# Mutating a minibinder against a ketosteroid isomerase-related protein

The target was a ketosteroid isomerase-related protein from Actinomycetes.

Target sequence: MTTALELLPYMSYPAVLDHLADDVEWHLPVSLWEGVGGAHVGRENVEAMLKKVMTEFYDPEQMTPEILAAFGTETHASMVFTMNAITRWGQQYRNSYSIVIEAAEGKITKVLEVFDTKNLFDTMDNSKLG

Starting binder: SLFLFFLQFFVAALIKMVKEKKLTLAQFKRLVLDNVKDNKFSDKQKKQLLDLMKKNAGNDPRAQKAYKDIKKAIQ

Here is the predicted structure of the unmutated complex.
């Protein structure tokens, strides 16, 4: 069985979709926009959220991760990384992300995602210039 | 492409964990080879994988061994 630690390399879109449990939960920071922040429950809801977040804002040709830490066990793992990206209108976006995942039977059952929400909102405000 | 972004993320995470001894070289090899097999990497995609692994390994001896093990296995 693939462990939580071994699932960390698959925590990108769309690769992660093949590794979600049917009852997966994905938690985003509660301060985000209505309908986006908080818990997304079930594979269908999580897949819809991930598609929206990962494809509508950034140029997929210009997304670059840097992994700062990765560790875990059979059931729980965590990764801290920065993402350097260019928005679809040409604006630079750089942010730091921390995730904790839980896994059972080779599938991801829970994701807790935290990042600098001020940095995201500042980037969204700058989108008016582009 | 989303494939290239995925591959960058995949390789960066794996090599980081190898350098920090969070994975054995056997675990690393299994994870890479399983991905190559399960997703039926083309020759182009195999080259992209090897190029990224070489770049991320840098001068780290353990990561260099991990890279060389994969290079032998998928030629």
């Amino acid at each position: 069985m693939t462990t939580a630690l071994e699932l960390l390399p698959y925590m990108s879109y769309p690769a992660v979709l093949d590794h979600l449990a049917d009852d997966v939960e994905w938690h985003l920071p509660v301060s985000l926009w209505e309908g986006v922040g908080g818990a997304h429950v079930g594979r269908e809801n999580v897949e819809a959220m991930l598609k929206k977040v990962m494809t509508e804002f950034y140029d997929p040709e210009q997304m670059t991760p840097e992994i700062l830490a990765a560790f875990g066990t059979e059931t729980h793992a965590s990764m801290v990384f920065t993402m350097n990206a260019i928005t679809r209108w040409g604006q630079q976006y750089r942010n730091s992300y921390s995730i904790v995942i839980e896994a059972a039977e080779g599938k991801i059952t829970k994701v807790l995602e935290v990042f600098d929400t001020k940095n995201l909102f500042d980037t969204m405000d700058n989108s008016k210039l582009g | 492409s989303l494939f290239l972004f995925f591959l960058q993320f995949f390789v960066a995470a794996l090599i980081k964990m190898v350098k920090e001894k969070k994975l054995t070289l056997a675990q690393f090899k299994r994870l890479v080879l399983d991905n190559v097999k399960d997703n039926k990497f083309s020759d182009k995609q195999k080259k992209q994988l090897l190029d990224l692994m070489k770049k991320n390994a840098g001068n780290d001896p353990r990561a260099q061994k991990a890279y060389k093990d994969i290079k032998k296995a998928i030629q």

All structures and binding outcomes here were estimated by computation, and none was measured.

## Contacts from the first and second helices

The first mutant, F10D/K16L, was predicted to be severely damaging and gave no reliable model of the complex. In the starting binder's first helix, Phe10 had rested against target Pro9 and Tyr10, while Lys16 had reached target Ile67 and Leu68. A carboxylate is a poor partner for those rings, which may explain the loss, although the two mutations could not be separated.

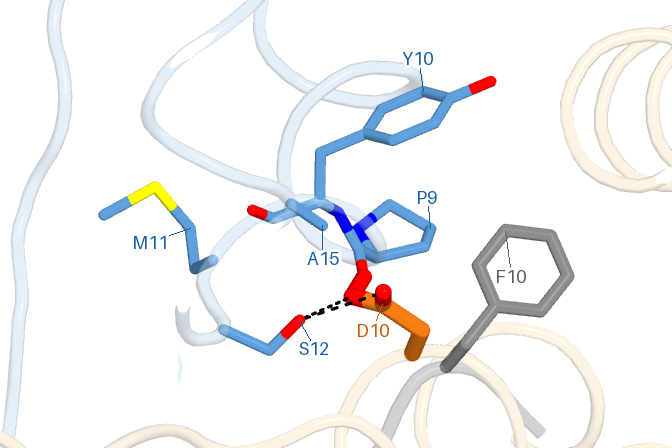
F10D near target Pro9 and Tyr10, with the old side chain in gray, the new one in orange and target residues in blue. Dashes in these pictures mark polar contacts in a single prediction; a bond that most other predictions lack is treated as absent in the text.

With L2F/L31N, predicted affinity fell sharply. Binder residue 2, near the start of the first helix, kept target Tyr13 but traded Pro14 and Pro60 for Met54. In the second helix, Asn31 hydrogen-bonded to target Tyr10, whereas Leu31 had leaned on target Glu6. Binder Leu23 also left target Leu5, so the interface seemed to have shifted broadly.

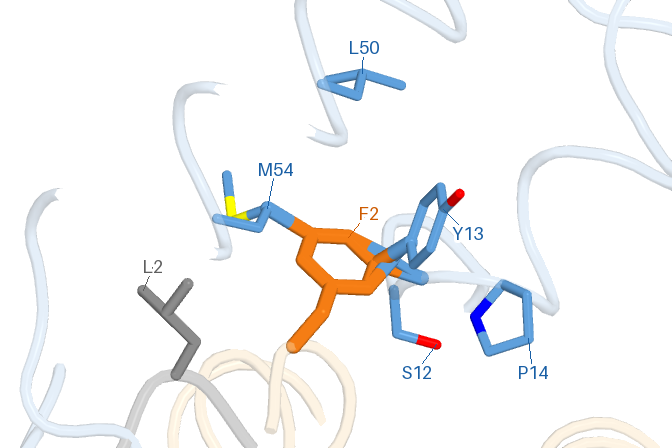
L2F near target Tyr13, Pro14 and Met54, with the old binder laid onto the new pose.

L23K/N35W was computed to be strongly unfavorable, and its placement on the target was uncertain. Binder Leu23, in the loop after the first helix, had covered target Leu5, while binder Asn35, in the second helix, had only grazed target Tyr10. A charge at a greasy contact or a bulky indole at the rim could each have been responsible.

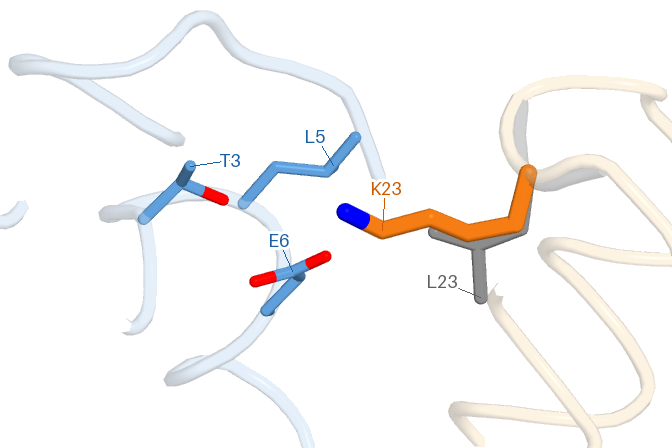
L23K near target Leu5 and Glu6, with the mutant laid onto the earlier design's pose.

R30E/L31Y was expected to hurt badly and produced no dependable pose. Both binder positions had faced target Glu6, with Arg30 forming a salt bridge. Reversing that charge plausibly turned attraction into repulsion, though the larger ring at position 31 may have contributed.

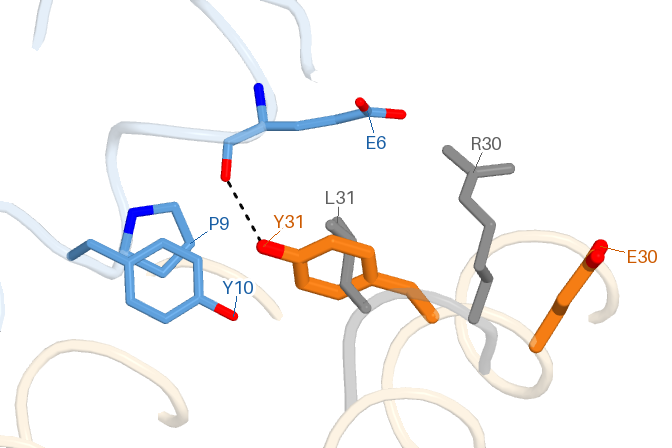
R30E/L31Y near target Glu6, Pro9 and Tyr10.

## The first helix against the target's strands

F5Y/Q8Y was expected to reduce affinity greatly, and the complex could not be modelled with confidence. Binder Phe5 had nestled among target Ser12, Met63, Pro65 and Met83, and binder Gln8 had touched target Pro65. That largely nonpolar site may not have accommodated a hydroxyl, or the second tyrosine may have crowded the strand.

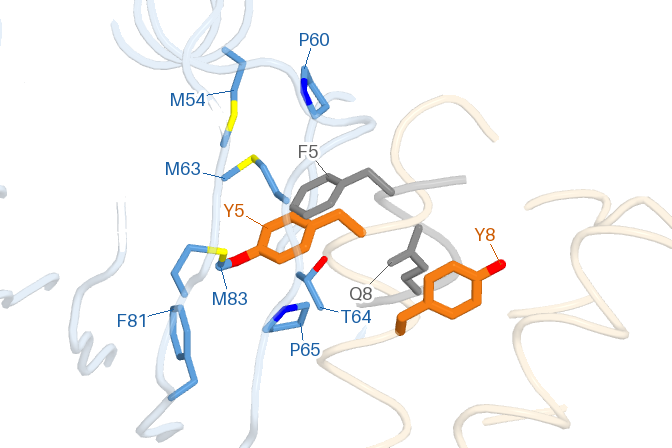
F5Y/Q8Y near target Met63, Pro65 and Met83.

Predicted affinity fell steeply for Q8K/M17K, leaving no trustworthy binding geometry. Binder Gln8 had lain beside target Pro65, and binder Met17 had filled the space among target Leu5, Pro9 and Ala70. Lysine resembles methionine in length, but its charged tip is costly to bury among such residues.

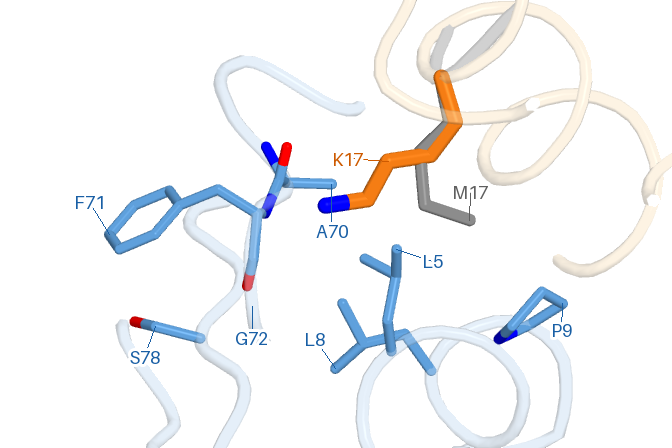
M17K near target Leu5, Pro9 and Ala70, with the mutant laid onto the earlier design's pose.

F9Y/K22H was predicted to be highly damaging, with no convincing docked arrangement. Binder Phe9 had occupied a central pocket lined by target Pro9, Met11, Ser12, Pro65, Ile67, Met79 and Phe81, while binder Lys22 had touched target Phe71 from the loop. These contacts did not reveal which mutation caused the loss.

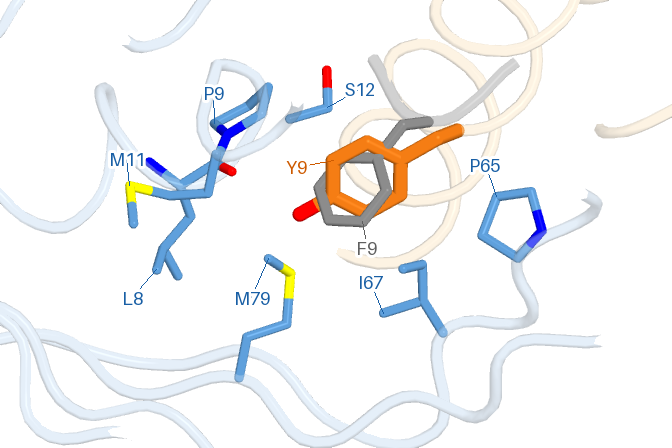
F9Y near target Met11, Ser12, Pro65 and Met79, with the mutant laid onto the earlier design's pose.

Q8K alone was computed to be favorable and replaced the starting binder as the best design so far. Binder Lys8 kept the contact with target Pro65 and added a hydrogen bond to the backbone of target Met63, which its longer side chain was probably better able to reach. This also pointed to M17K as the culprit in Q8K/M17K.

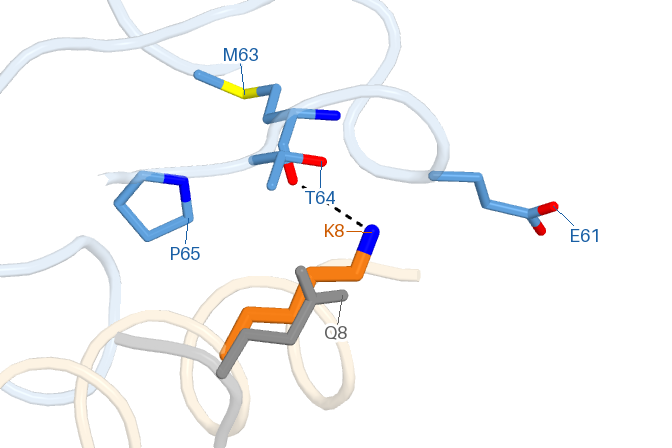
Q8K beside target Met63, Thr64 and Pro65.

Adding A13V/K16F was expected to enhance affinity, and both mutations were carried forward with Q8K. Binder Ala13 had touched only target Pro9, whereas Val13 also reached Leu8, Ile67 and Met79. Binder Phe16 extended the lysine's contact with target Ile67 and Leu68 along the strand to Ala69 and Ala70. Fuller coverage of this hydrophobic surface was the likely benefit, though neither mutation could claim it alone.

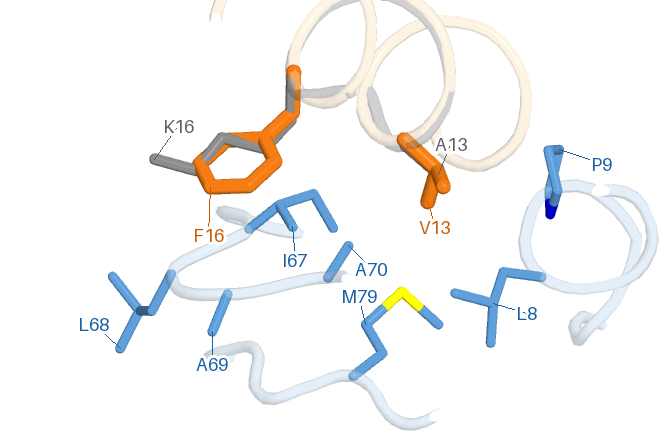
A13V/K16F against target Leu8, Pro9, Met79 and the strand from Ile67 to Ala70.

## The central pocket and its edges

F16A/K22E was predicted to be tolerated, with no real gain, and was not kept. Binder Ala16 retained only target Ile67. Meanwhile binder Glu22 settled against target Phe71 and hydrogen-bonded to the backbone of target Gly72, where Lys22 had made only faint contact. The loop may have compensated for the missing ring, or the ring may have mattered little.

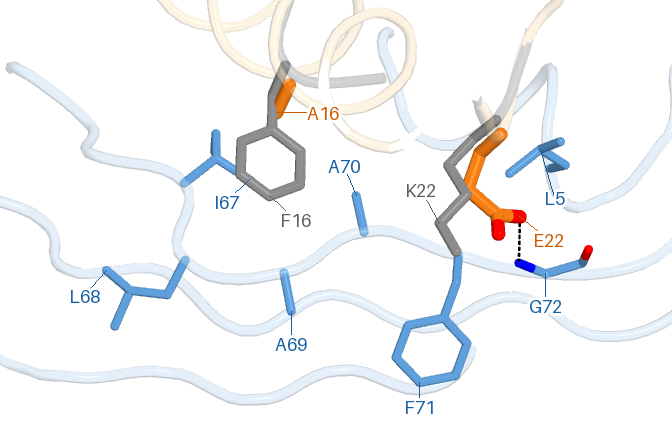
F16A/K22E near target Ile67, Ala70, Phe71 and Gly72.

Predicted affinity held steady with F10L, so the best design so far stood. Binder Leu10 kept target Pro9 but let go of target Tyr10, which binder Asn35 now engaged. An aromatic ring therefore seemed optional here, at least when another hydrophobic side chain replaced it.

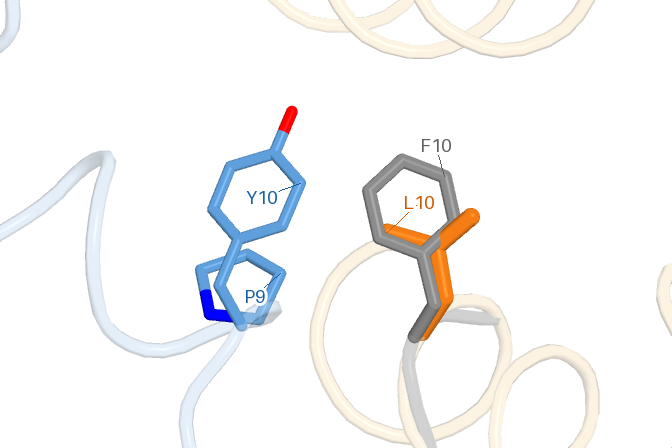
F10L beside target Pro9 and Tyr10.

F9M/A12F was computed to be roughly neutral and was set aside. Binder Met9 held target Ser12 and Pro65 but lost Met11, Met79 and Phe81. At binder position 12, a turn farther along the helix, the new ring met target Pro65, whereas alanine had touched Ile67. Binder Lys8 also gained a hydrogen bond to target Thr64, so gains at the rim may have offset an emptier pocket.

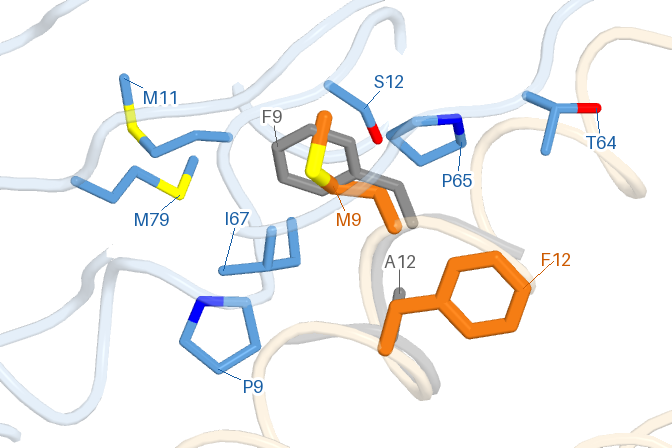
F9M/A12F near target Ser12, Pro65, Ile67 and Met79.

K8N/F9Y was expected neither to help nor to hurt, and was not adopted. Binder Lys8 was only loosely engaged in the best design so far, and Asn8 found no lasting partner. Binder Tyr9 stayed in the pocket, losing target Phe81 but gaining Pro9 and a hydrogen bond to the Met11 backbone. Tyrosine could evidently fit, suggesting that the F9Y/K22H loss came from the histidine or the earlier background.

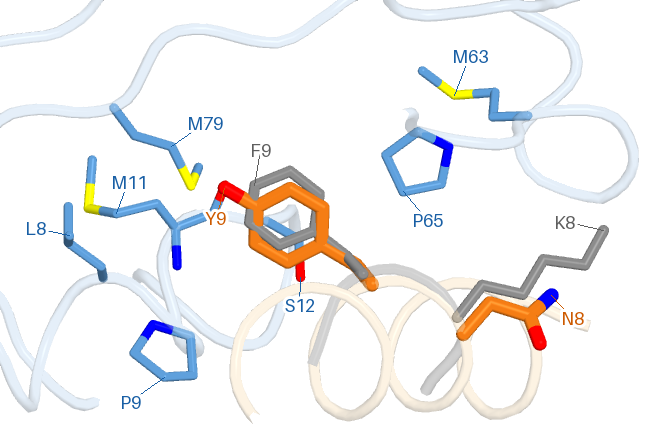
K8N/F9Y near target Met11, Ser12, Met63 and Pro65.

## The length of the first helix and the adjoining loop

L2F/K22E was predicted to be advantageous and became the best design so far. Binder Leu2 had touched target Tyr13 and Pro60, and Phe2 added Pro14, Met54 and Thr55, a broad patch well suited to a flat ring. Binder Glu22 made a steadier contact with target Phe71 than lysine had. Either mutation could have supplied the gain. The result also suggested that L31N, or the different background, lay behind the L2F/L31N loss.

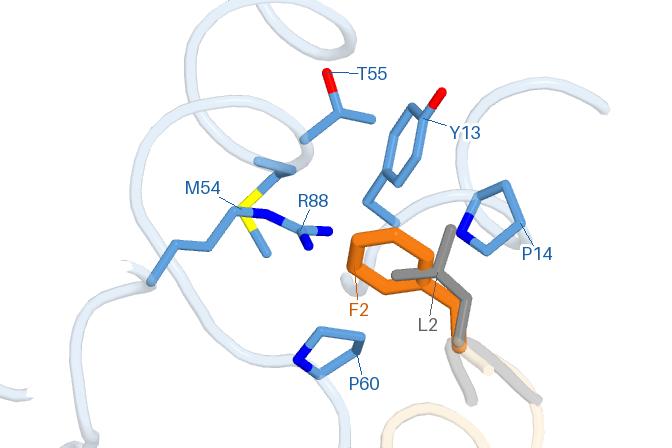
L2F among target Tyr13, Pro14, Met54, Thr55 and Pro60.

Predicted affinity fell with F9M/V13F, which was dropped. Binder Met9 gave up target Pro9, Met11 and Met79 while picking up Met83. Binder Phe13 lost target Leu8 and pushed toward Ala70 and Phe81. Since Met9 had been tolerated alongside Phe12, excess bulk at position 13 was a plausible cause, though it was not isolated.

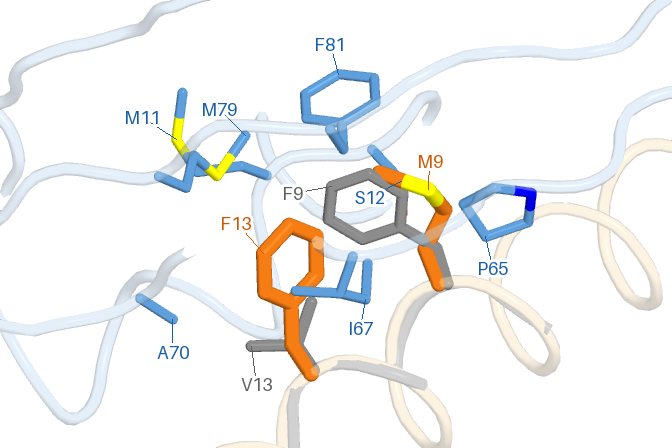
F9M/V13F near target Pro65, Ile67, Met79 and Phe81.

A12R was computed to make little difference and was not retained. Binder Arg12 lay against target Pro65 and hydrogen-bonded to its backbone, replacing the alanine's contact with target Ile67. Binder Phe5 and Phe9 lost target Met54 and Phe81, respectively, which may have cancelled any benefit from the new bond.

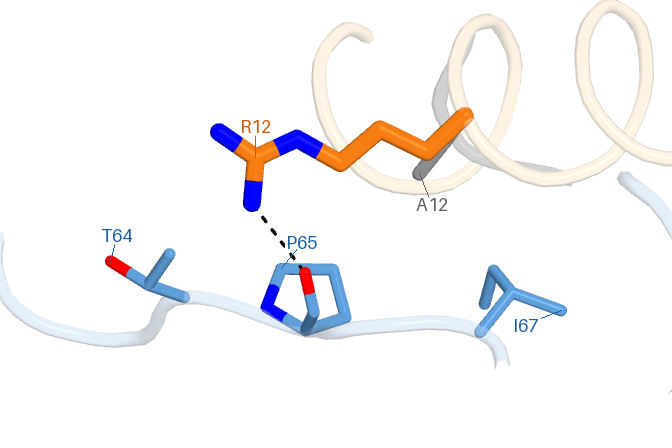
A12R beside target Thr64, Pro65 and Ile67.

The reversion V13A was predicted to be tolerated without improving anything, so valine stayed. Binder Ala13 touched only target Pro9, surrendering Leu8, Ile67 and Met79, but binder Met17 took over the Leu8 contact. Valine thus appeared dispensable in this background, hinting that Phe16 had contributed to the earlier A13V/K16F gain.

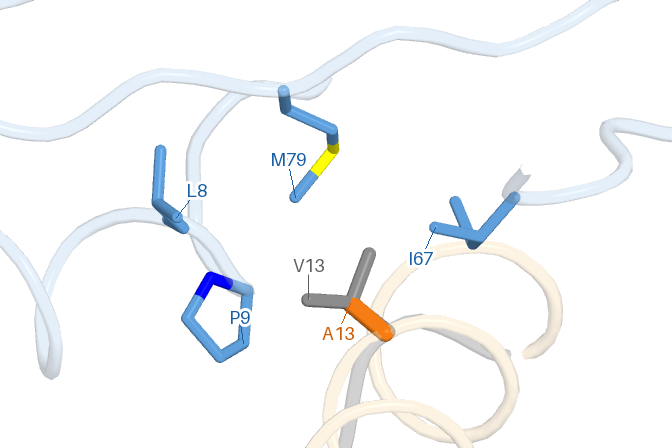
V13A near target Leu8, Pro9, Ile67 and Met79.

F16Y/N35R left predicted affinity about the same and was not taken forward. Binder Tyr16 covered the same target strand as phenylalanine and added a hydrogen bond to the Leu68 backbone. Binder Arg35 leaned on target Tyr10 and formed a salt bridge with target Asp18. Such polar contacts may have gained little because they had to compete with water.

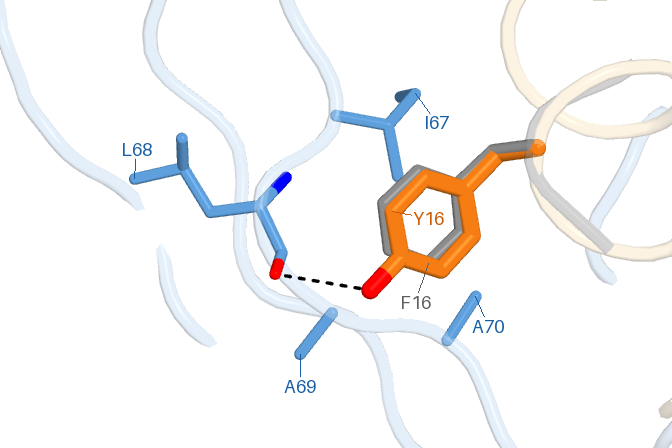
F16Y along target Ile67, Leu68, Ala69 and Ala70.

V13L/F16I was expected to reduce affinity and was discarded. Binder Leu13 lost target Leu8, and binder Ile16 kept only target Ile67. Ala16 had been tolerated, in the company of Glu22, with similarly sparse contact, so lost coverage was probably not the whole explanation. Leucine may have fitted poorly at position 13, or branched isoleucine may have sat awkwardly in the helix.

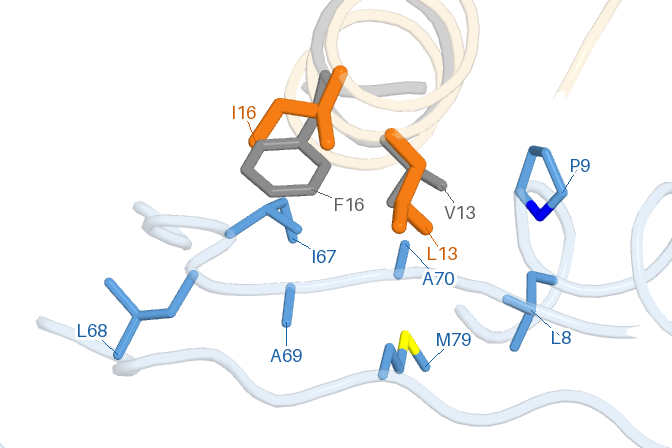
V13L/F16I near target Leu8, Ile67, Ala70 and Met79.

## What the predictions favor against this target

The best design overall carried L2F/Q8K/A13V/K16F/K22E. It had a confidently modelled interface and was predicted to bind far better than the starting binder.

Final binder: SFFLFFLKFFVAVLIFMVKEKELTLAQFKRLVLDNVKDNKFSDKQKKQLLDLMKKNAGNDPRAQKAYKDIKKAIQ

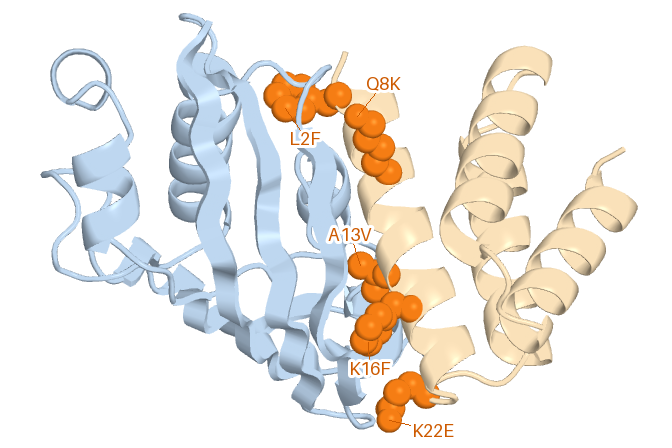
The whole final complex, with the target in pale blue, the binder in pale orange and the side chains that differ from the start as orange spheres.

The predictions favored a helix with a continuous hydrophobic face. Aromatic rings at binder positions 2, 5 and 9 covered the target patches around Tyr13 and Met54, Met63 and Met83, and Pro65 and Met79, respectively. Position 9 also accepted tyrosine or methionine in some combinations. Binder position 10 took phenylalanine or leucine against target Pro9, and position 13 suited a small residue, valine or alanine. An aromatic at binder position 16 best covered target Ile67 to Ala70, while position 17 called for a nonpolar side chain near target Leu5 and Ala70.

At the edges, the models favored binder Lys8 beside the target's Met63 backbone, Glu22 beside target Phe71, and Arg30 with Leu31 at target Glu6. Binder position 12 was permissive, and extra polar contacts from positions 12, 16 and 35 brought no clear gain.

The clearest thing to avoid was a charge at binder position 17. Charges at 10 or 23, charge reversal at 30, replacement of Leu31, tyrosines at 5 and 8, histidine at 22 and anything larger than valine at 13 also accompanied predicted losses, although each was seen only in a double mutant.